Reshaping a minibinder for a class I SAM-dependent methyltransferase

The starting design is a 64-residue minibinder that lays its second and third helices against a mostly helical patch of a class I SAM-dependent methyltransferase. None of these binders has been made or tested; structures and outcomes alike are computed.

Target sequence: MLDKIDMLKRVGNQYNSILPRLKELGKIKILDIGAGEGIKRYLSKDIIYKTLDFGEKYDYNFNLDSGKLPLKDKEFDVILCMETLEHVMYPKRVLKEIKRVLKDNGTVFISMPNEYNFVQRLYYLFGKKTLVDEPFEVVEKHLHIQKPRVKDIIQVVGGEFKIKKVWYLWQSRASMTNNVAYLIDRGINVLAKIYPSMFSRMVLIEGEKL

Starting design: LSEEIKQTPEYKEYMKQLDKEWLKLLDLEQEVEEEGTQEAIFKFARQFQKIARLIRDFYEKVSQ

Predicted starting complex, target first:
């Protein structure tokens, strides 16, 4: 009876937003770029789900900055690229490769952090490091190389894809286990719709290959 | 909250009530996402306040 709310708290907001849309598409082939742990366990068995990331456990062990993806033109119905491009030195090249690998009328879901949300602005205002910022160690510790504004994220994706939907999301780790934090997150999510540059932690974009 | 409190009938009823109100809040959040009207935002805010009071009231009750 209580499993639905607990599951929503455990799954990231970006995935909660797209899982219903993926179910609507039916039998599709998905590539998950920058998969991490992946989302296969939340997908129907009719979906062909492939992963691409740096590491031997992935279907395609590949460094995104090393060149062309090891994939054929027009191979996938849907490509996910969630919380990935901020770690990449050449994100525009990756976006062009995503476009190449997508089928005609294929869909991409891209999420990136908004590096200028109100928490980050407060850190800068008081001369403090953020949690994702360690001077002189960004590359070695695999931190955020790209630090875009909401506007920048929308522009870079819109350069290669027709933008169909934009979500402005907020989620804290505390909300997974704390009811007060969860309530606060729900409030900030509404504020993110009203004032995205201030209150979104993450921008999620649904794009279409023309 | 302690594990002893979590085993009480009062906590279990609180959680059942809270989960019902979460679902209403999430529906209203979706209305704000889809419509973006001032009315949708006020409905969300009212439900937000209801949940805040429910949480506060339970914590006050168990602290007596």
């Amino acid at each position: 009876m209580l499993d639905k709310i607990d599951m929503l708290k455990r799954v990231g907001n970006q995935y909660n937003s797209i899982l219903p849309r993926l179910k609507e598409l039916g039998k599709i082939k998905i590539l998950d770029i920058g998969a991490g742990e992946g989302i296969k366990r939340y997908l129907s068995k009719d979906i062909i789900y492939k992963t691409l990331d740096f590491g031997e456990k992935y279907d395609y062990n590949f460094n995104l900055d090393s060149g062309k993806l090891p994939l054929k033109d027009k191979e996938f119905d849907v490509i996910l690229c969630m919380e990935t491009l901020e770690h990449v030195m050449y994100p525009k090249r990756v976006l062009k490769e995503i476009k190449r690998v997508l089928k005609d009328n294929g869909t991409v879901f891209i999420s990136m952090p908004n590096e200028y949300n109100f928490v980050q602005r407060l850190y800068y205002l008081f001369g403090k490091k953020t949690l994702v910022d360690e001077p002189f160690e960004v590359v070695e510790k695999h931190l955020h190389i790209q630090k875009p504004r909401v506007k920048d994220i929308i522009q870079v994706v819109g350069g290669e894809f027709k933008i169909k939907k934009v979500w402005y999301l907020w989620q804290s780790r505390a909300s997974m286990t704390n009811n007060v934090a969860y309530l606060i997150d729900r409030g900030i999510n509404v504020l993110a719709k009203i004032y995205p540059s201030m209150f979104s932690r993450m921008v999620l974009i649904e794009g279409e290959k023309l | 909250l302690s594990e002893e409190i979590k085993q009480t009938p009062e906590y279990k009823e609180y959680m059942k009530q809270l989960d019902k109100e979460w679902l209403k809040l999430l529906d209203l959040e979706q209305e704000v996402e889809e419509e973006g009207t001032q009315e949708a935002i006020f409905k969300f805010a009212r439900q937000f306040q209801k949940i805040a009071r429910l949480i506060r009231d339970f914590y006050e009750k168990v602290s007596q």

On the binder's second helix, W22 and L23 cover target I5, while E29 pairs with target R186 and E33 with target K165 and K193. From the third helix, I41, F44, F48 and I51 line the target's surface between L183 and I194. Each round modifies the best design so far, called the working design. Residues belong to the binder unless marked as the target's.

Round 1. Problem: D19 grazes target L2 and I5, and W22 rests on target I5, N179, Y182 and L183. With D19N and W22L, which way would binding move? Solution: Sharply upward, by prediction, and both replacements are kept. N19 hydrogen-bonds to target D3 and meets target I5, while L22 holds target I5 and Y182. Removing a negative charge near an aspartate may help, as may shedding bulk, but the effects cannot be separated.

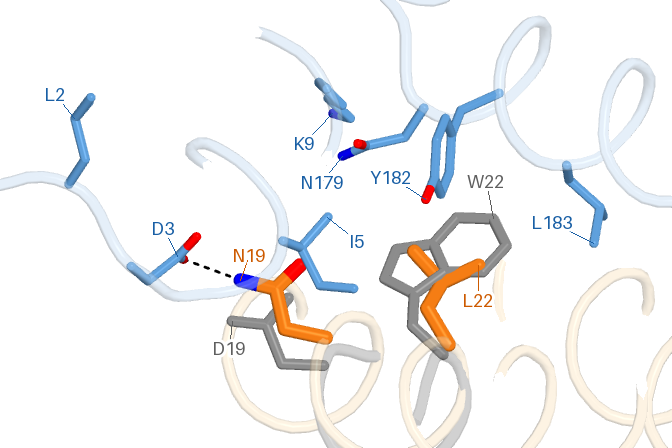
W22L and D19N near target D3, I5 and Y182, with old side chains gray, new ones orange and target residues blue. The close-ups each come from a single predicted structure, whose polar contacts are dashed; the text follows the consensus of the predictions, so the two can differ.

Round 2. Problem: L18 leans on target N179, and Y59 has no lasting contact. Do L18N and Y59P make a better or a worse binder? Solution: A worse one, as modelled, so neither stays. Although N18 and N19 both hydrogen-bond to target N179, proline may disturb the third helix enough to outweigh that gain.

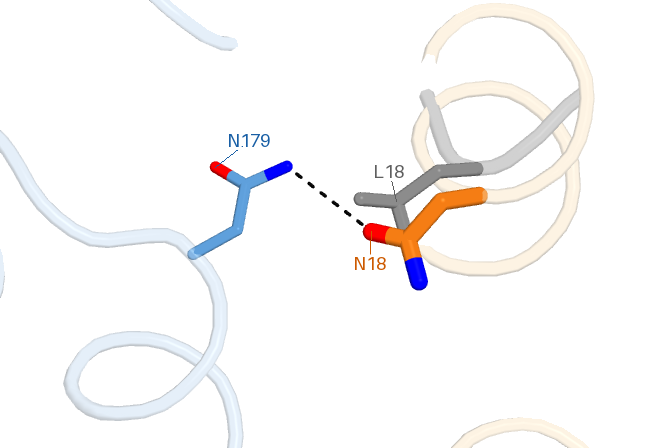
L18N beside target N179.

Round 3. Problem: F44 lies across target R186, G187 and V190. V32 brushes target V190 and K193, and I55 skims target V180 and L183. Are V32A, F44L and I55L likely to hurt the interaction? Solution: Yes, the predicted damage is large, and they are dropped. No reliable bound arrangement emerges, so blaming the lost aromatic ring is only a guess.

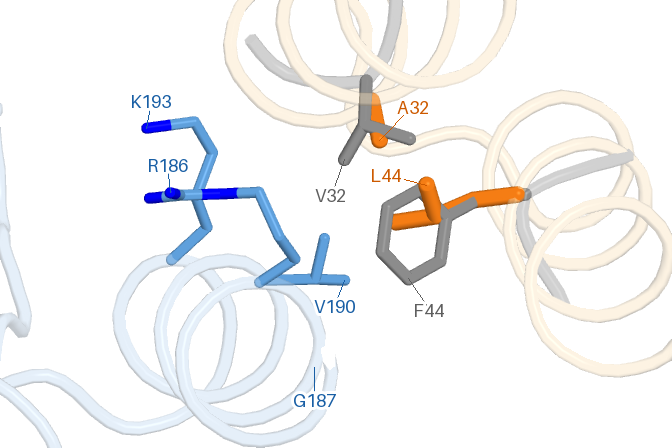
F44L and V32A, overlaid on the earlier design's pose, near target R186, G187, V190 and K193.

Round 4. Problem: L18 touches target N179, F44 covers target R186, G187 and V190, and F48 covers target L183 and G187. Where would L18Y, F44Q and F48L take binding? Solution: Far downward, the prediction says, and the working design stands. Y18 hydrogen-bonds to the backbone of target N179, and L48 adds target R186 to its contacts, but Q44 retains only target V190. Hydrogen bonds from N19 to target D3 and E29 to target N189 vanish. Flat rings may be especially suited to the surface that a glycine leaves open.

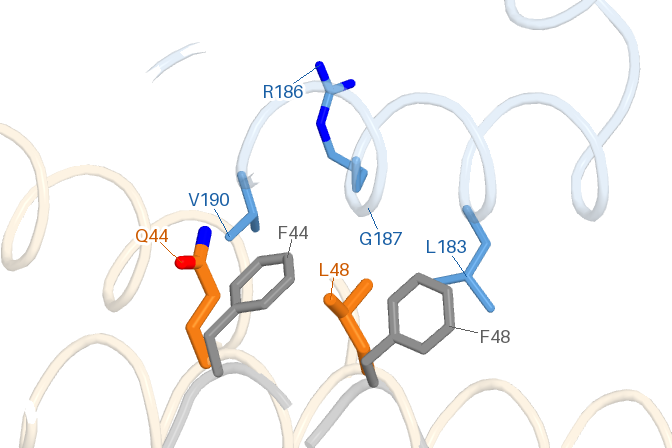
F48L and F44Q against target L183, R186, G187 and V190.

Round 5. Problem: M15 grazes target N179, L22 sits on target I5 and Y182, and Q38 has no stable partner. Would M15K, L22M and Q38K improve or worsen the binder? Solution: Neither; predicted binding stays comparable, and they are not adopted. K15 forms a salt bridge with target D6, and M22 adds target L183, yet these contacts bring no clear benefit.

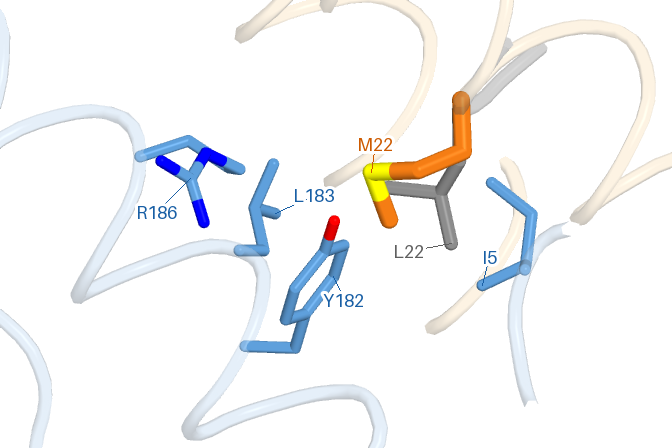
L22M among target I5, Y182, L183 and R186.

Round 6. Problem: L22 meets target I5 and Y182, I51 rests on target L183, and Y59 lacks a regular contact. Would L22M, I51T and Y59K harm the interaction? Solution: No, they are predicted to help, and all join the working design. M22 extends to target L183, T51 stays against it, and K59 just reaches target V180. Flexible methionine may fit well, but it also appears in the flat result of round 5, so it cannot take sole credit.

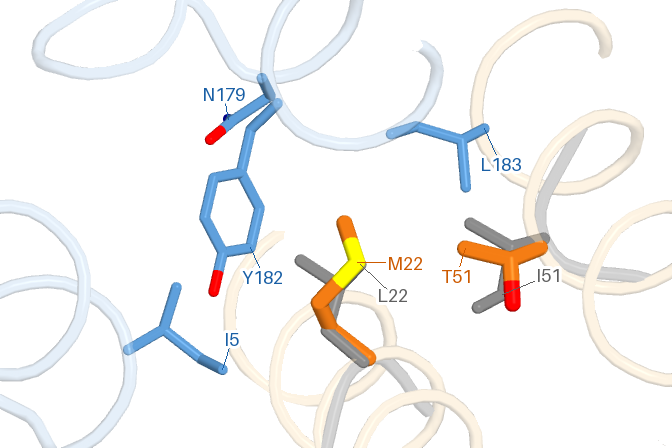
L22M and I51T near target I5, Y182 and L183.

Round 7. Problem: L23 lies against target K4 and I5, and F44 against target R186, G187 and V190. If the working design acquires L23N and F44Y, how does binding shift? Solution: Steeply downward in the model, so both are discarded. N23 keeps only target I5. Y44 hydrogen-bonds to the backbone of target R186 and touches target V190, but leaves target G187. L26 moves from target R186 to target K4 and I5. A new salt bridge from D27 to target K4 apparently cannot repay the disturbed packing.

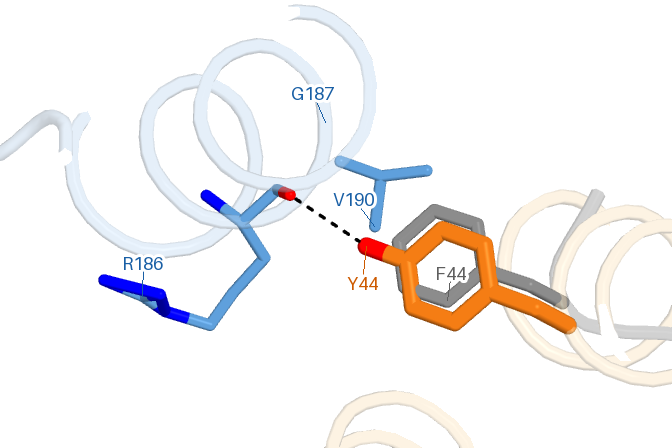
F44Y beside target R186, G187 and V190.

Round 8. Problem: M22 spans target I5, Y182 and L183, and T51 and I55 also touch that leucine. Is the binder better or worse with M22S, T51W and I55W? Solution: Worse, by prediction, and the working design holds. W51 covers target V180, L183 and I184, and W55 meets target V180, but S22 keeps only target L183. L18, L23 and L25 also lose contacts, suggesting that bulk on the third helix cannot make up for a looser second helix.

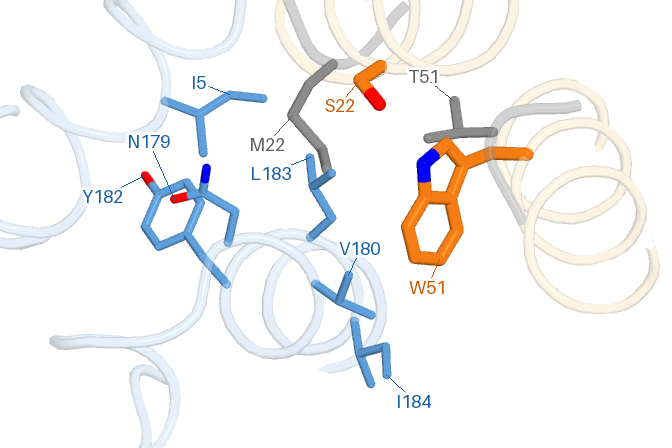
M22S and T51W near target I5, V180, L183 and I184.

Round 9. Problem: L23 contacts target K4 and I5, I41 contacts target I194, and F44 covers target R186, G187 and V190. Are L23Y, I41F and F44Y likely to weaken binding? Solution: Yes, a large loss is predicted, and none is kept. Y23 trades target I5 for target L8, F41 finds no steady partner, and Y44 again leaves target G187 while bonding to the backbone of target R186. The larger side chains probably spoil a close fit, despite extra contacts from E29 and E33.

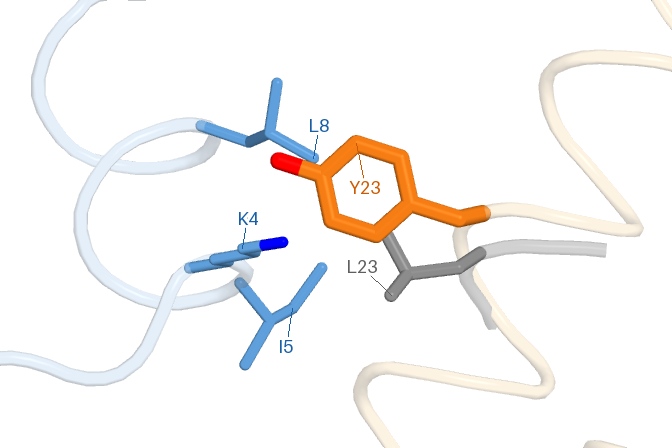
L23Y beside target K4, I5 and L8.

Round 10. Problem: L25 and E29 both press against target R186, and E29 also forms a salt bridge with it and a hydrogen bond with target N189. Which direction would L25M and E29F send binding? Solution: Far downward, as computed, so they are set aside. The variant has no dependable placement, but losing the arginine's charge partner is a plausible cause.

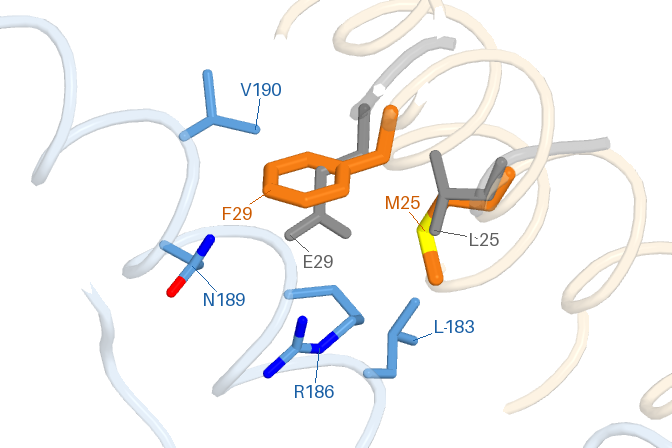
E29F and L25M near target L183, R186, N189 and V190.

Round 11. Problem: E29 engages target R186 and N189, while V32 lightly touches target V190 and K193. Do E29L and V32Q yield a stronger or a weaker binder? Solution: A much weaker one is predicted, and neither is retained. The bound position is again uncertain. Leucine can supply neither glutamate's charge nor its side-chain hydrogen bonds, which may explain the loss.

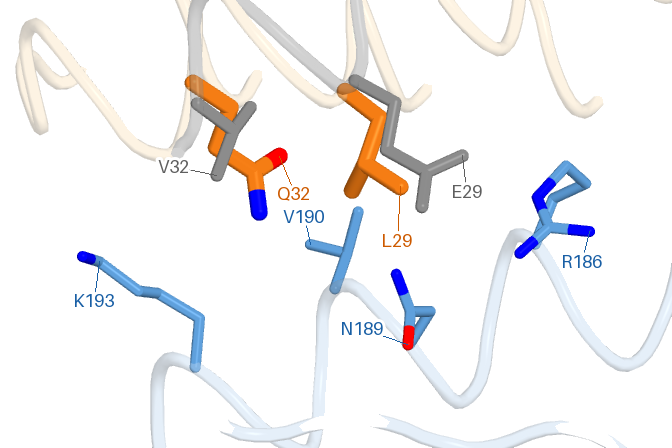
E29L and V32Q, overlaid on the earlier design's pose, near target R186, N189 and K193.

Round 12. Problem: N19 contacts target D3 and I5, and E29 holds target R186 and N189. E33 forms salt bridges with target K165 and K193 and rests on target W167. Would N19L, E29D and E33Y hurt? Solution: Yes, severely in the prediction, so the working design stays. There is no trustworthy structure to inspect. Aspartate keeps the charge but may be too short, while the other replacements remove groups that made polar links.

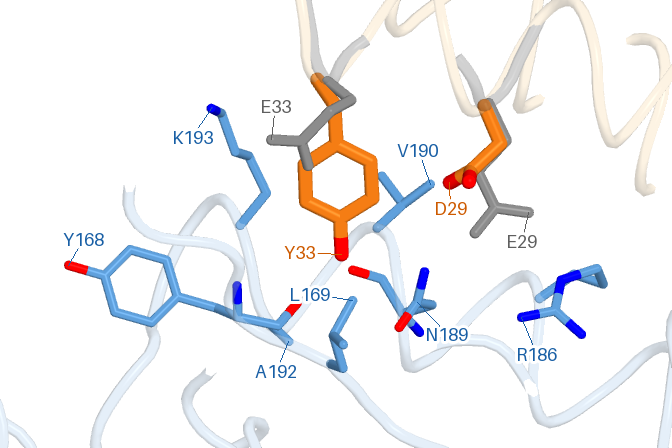
E33Y and E29D, overlaid on the earlier design's pose, near target R186, N189 and K193.

Round 13. Problem: F48 covers target L183 and G187, and K59 brushes target V180. Where does binding go with F48L and K59E? Solution: A long way down, by prediction, and both are dropped. L48 keeps target L183 but loses target G187, L26 leaves target R186, and E59 still only brushes target V180. The missing ring may matter, though the charge reversal could contribute.

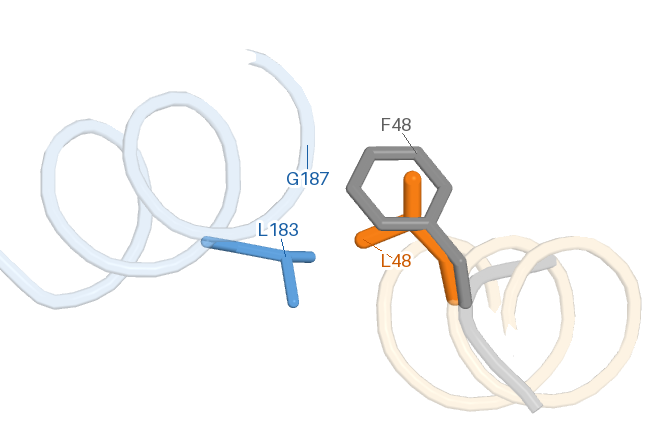
F48L against target L183 and G187.

Round 14. Problem: M22 touches target I5, Y182 and L183, L23 touches target K4 and I5, and I55 meets target L183. Do M22I, L23D and I55G leave the binder better or worse? Solution: Much worse, as modelled, so none carries forward. D23 gains a salt bridge to target K4 but loses target I5, I22 retains only target I5, and G55 disengages. Lost nonpolar contact is a likely cause, and glycine may also loosen the helix.

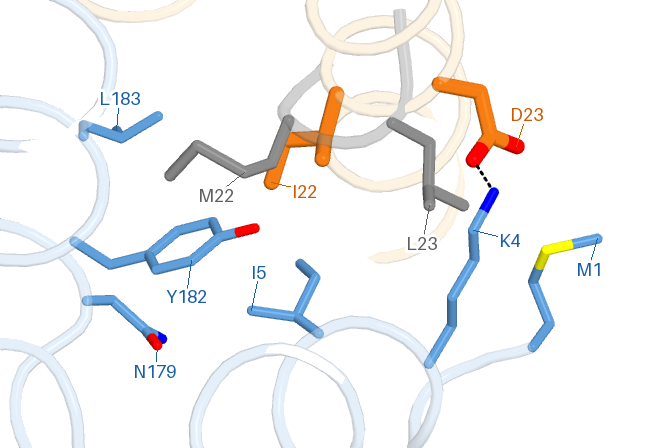
M22I and L23D near target K4, I5, Y182 and L183.

Round 15. Problem: M22 sits among target I5, Y182 and L183, and F44 over target R186, G187 and V190. Are M22K and F44L likely to damage the interaction? Solution: Yes, the computed loss is large, and neither is adopted. K22 hydrogen-bonds to target N179 and Y182 but leaves target L183. L44 merely skims target V190, and I41 loses target I194. New polar links from D27 and Q30 to target K4 seem a poor exchange for that packing.

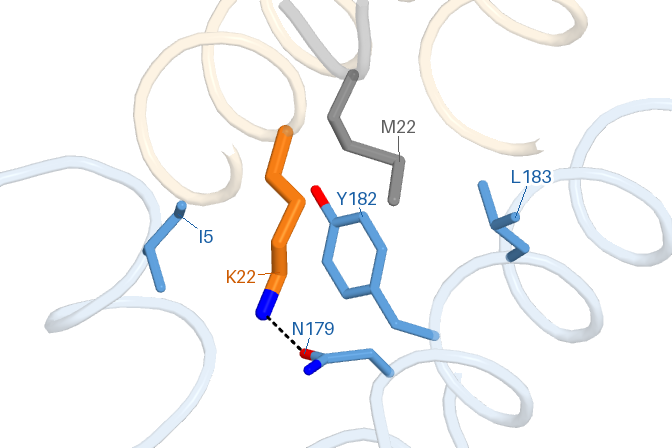
M22K among target I5, N179, Y182 and L183.

The best design overall comes from round 6. It carries D19N, W22M, I51T and Y59K and is predicted to bind far better than the start.

Final design: LSEEIKQTPEYKEYMKQLNKEMLKLLDLEQEVEEEGTQEAIFKFARQFQKTARLIRDFKEKVSQ

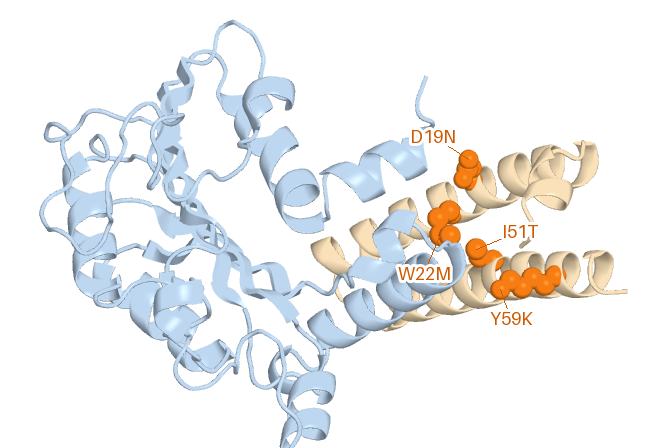
The final complex, with the target pale blue, the binder pale orange and side chains that differ from the start as orange spheres.

For this target, the predictions favor close nonpolar packing bordered by well-placed polar groups, although every round combines replacements, so each preference is an inference. They favor phenylalanine at binder positions 44 and 48, over the surface around target G187, supported by L23 on target I5 and I41 on target I194. Position 22 suits methionine or leucine, position 19 suits a neutral hydrogen-bonding asparagine facing target D3, and position 51 accepts threonine. Glutamates at 29 and 33 offer the charge and reach to meet target R186, K165 and K193.

The predictions argue against swapping either phenylalanine for a smaller side chain, adding a hydroxyl at 44, shortening or neutralizing E29, making 22 or 23 polar, and putting proline or glycine into the third helix. Above all, they discourage gaining a hydrogen bond or salt bridge at the expense of the central packing.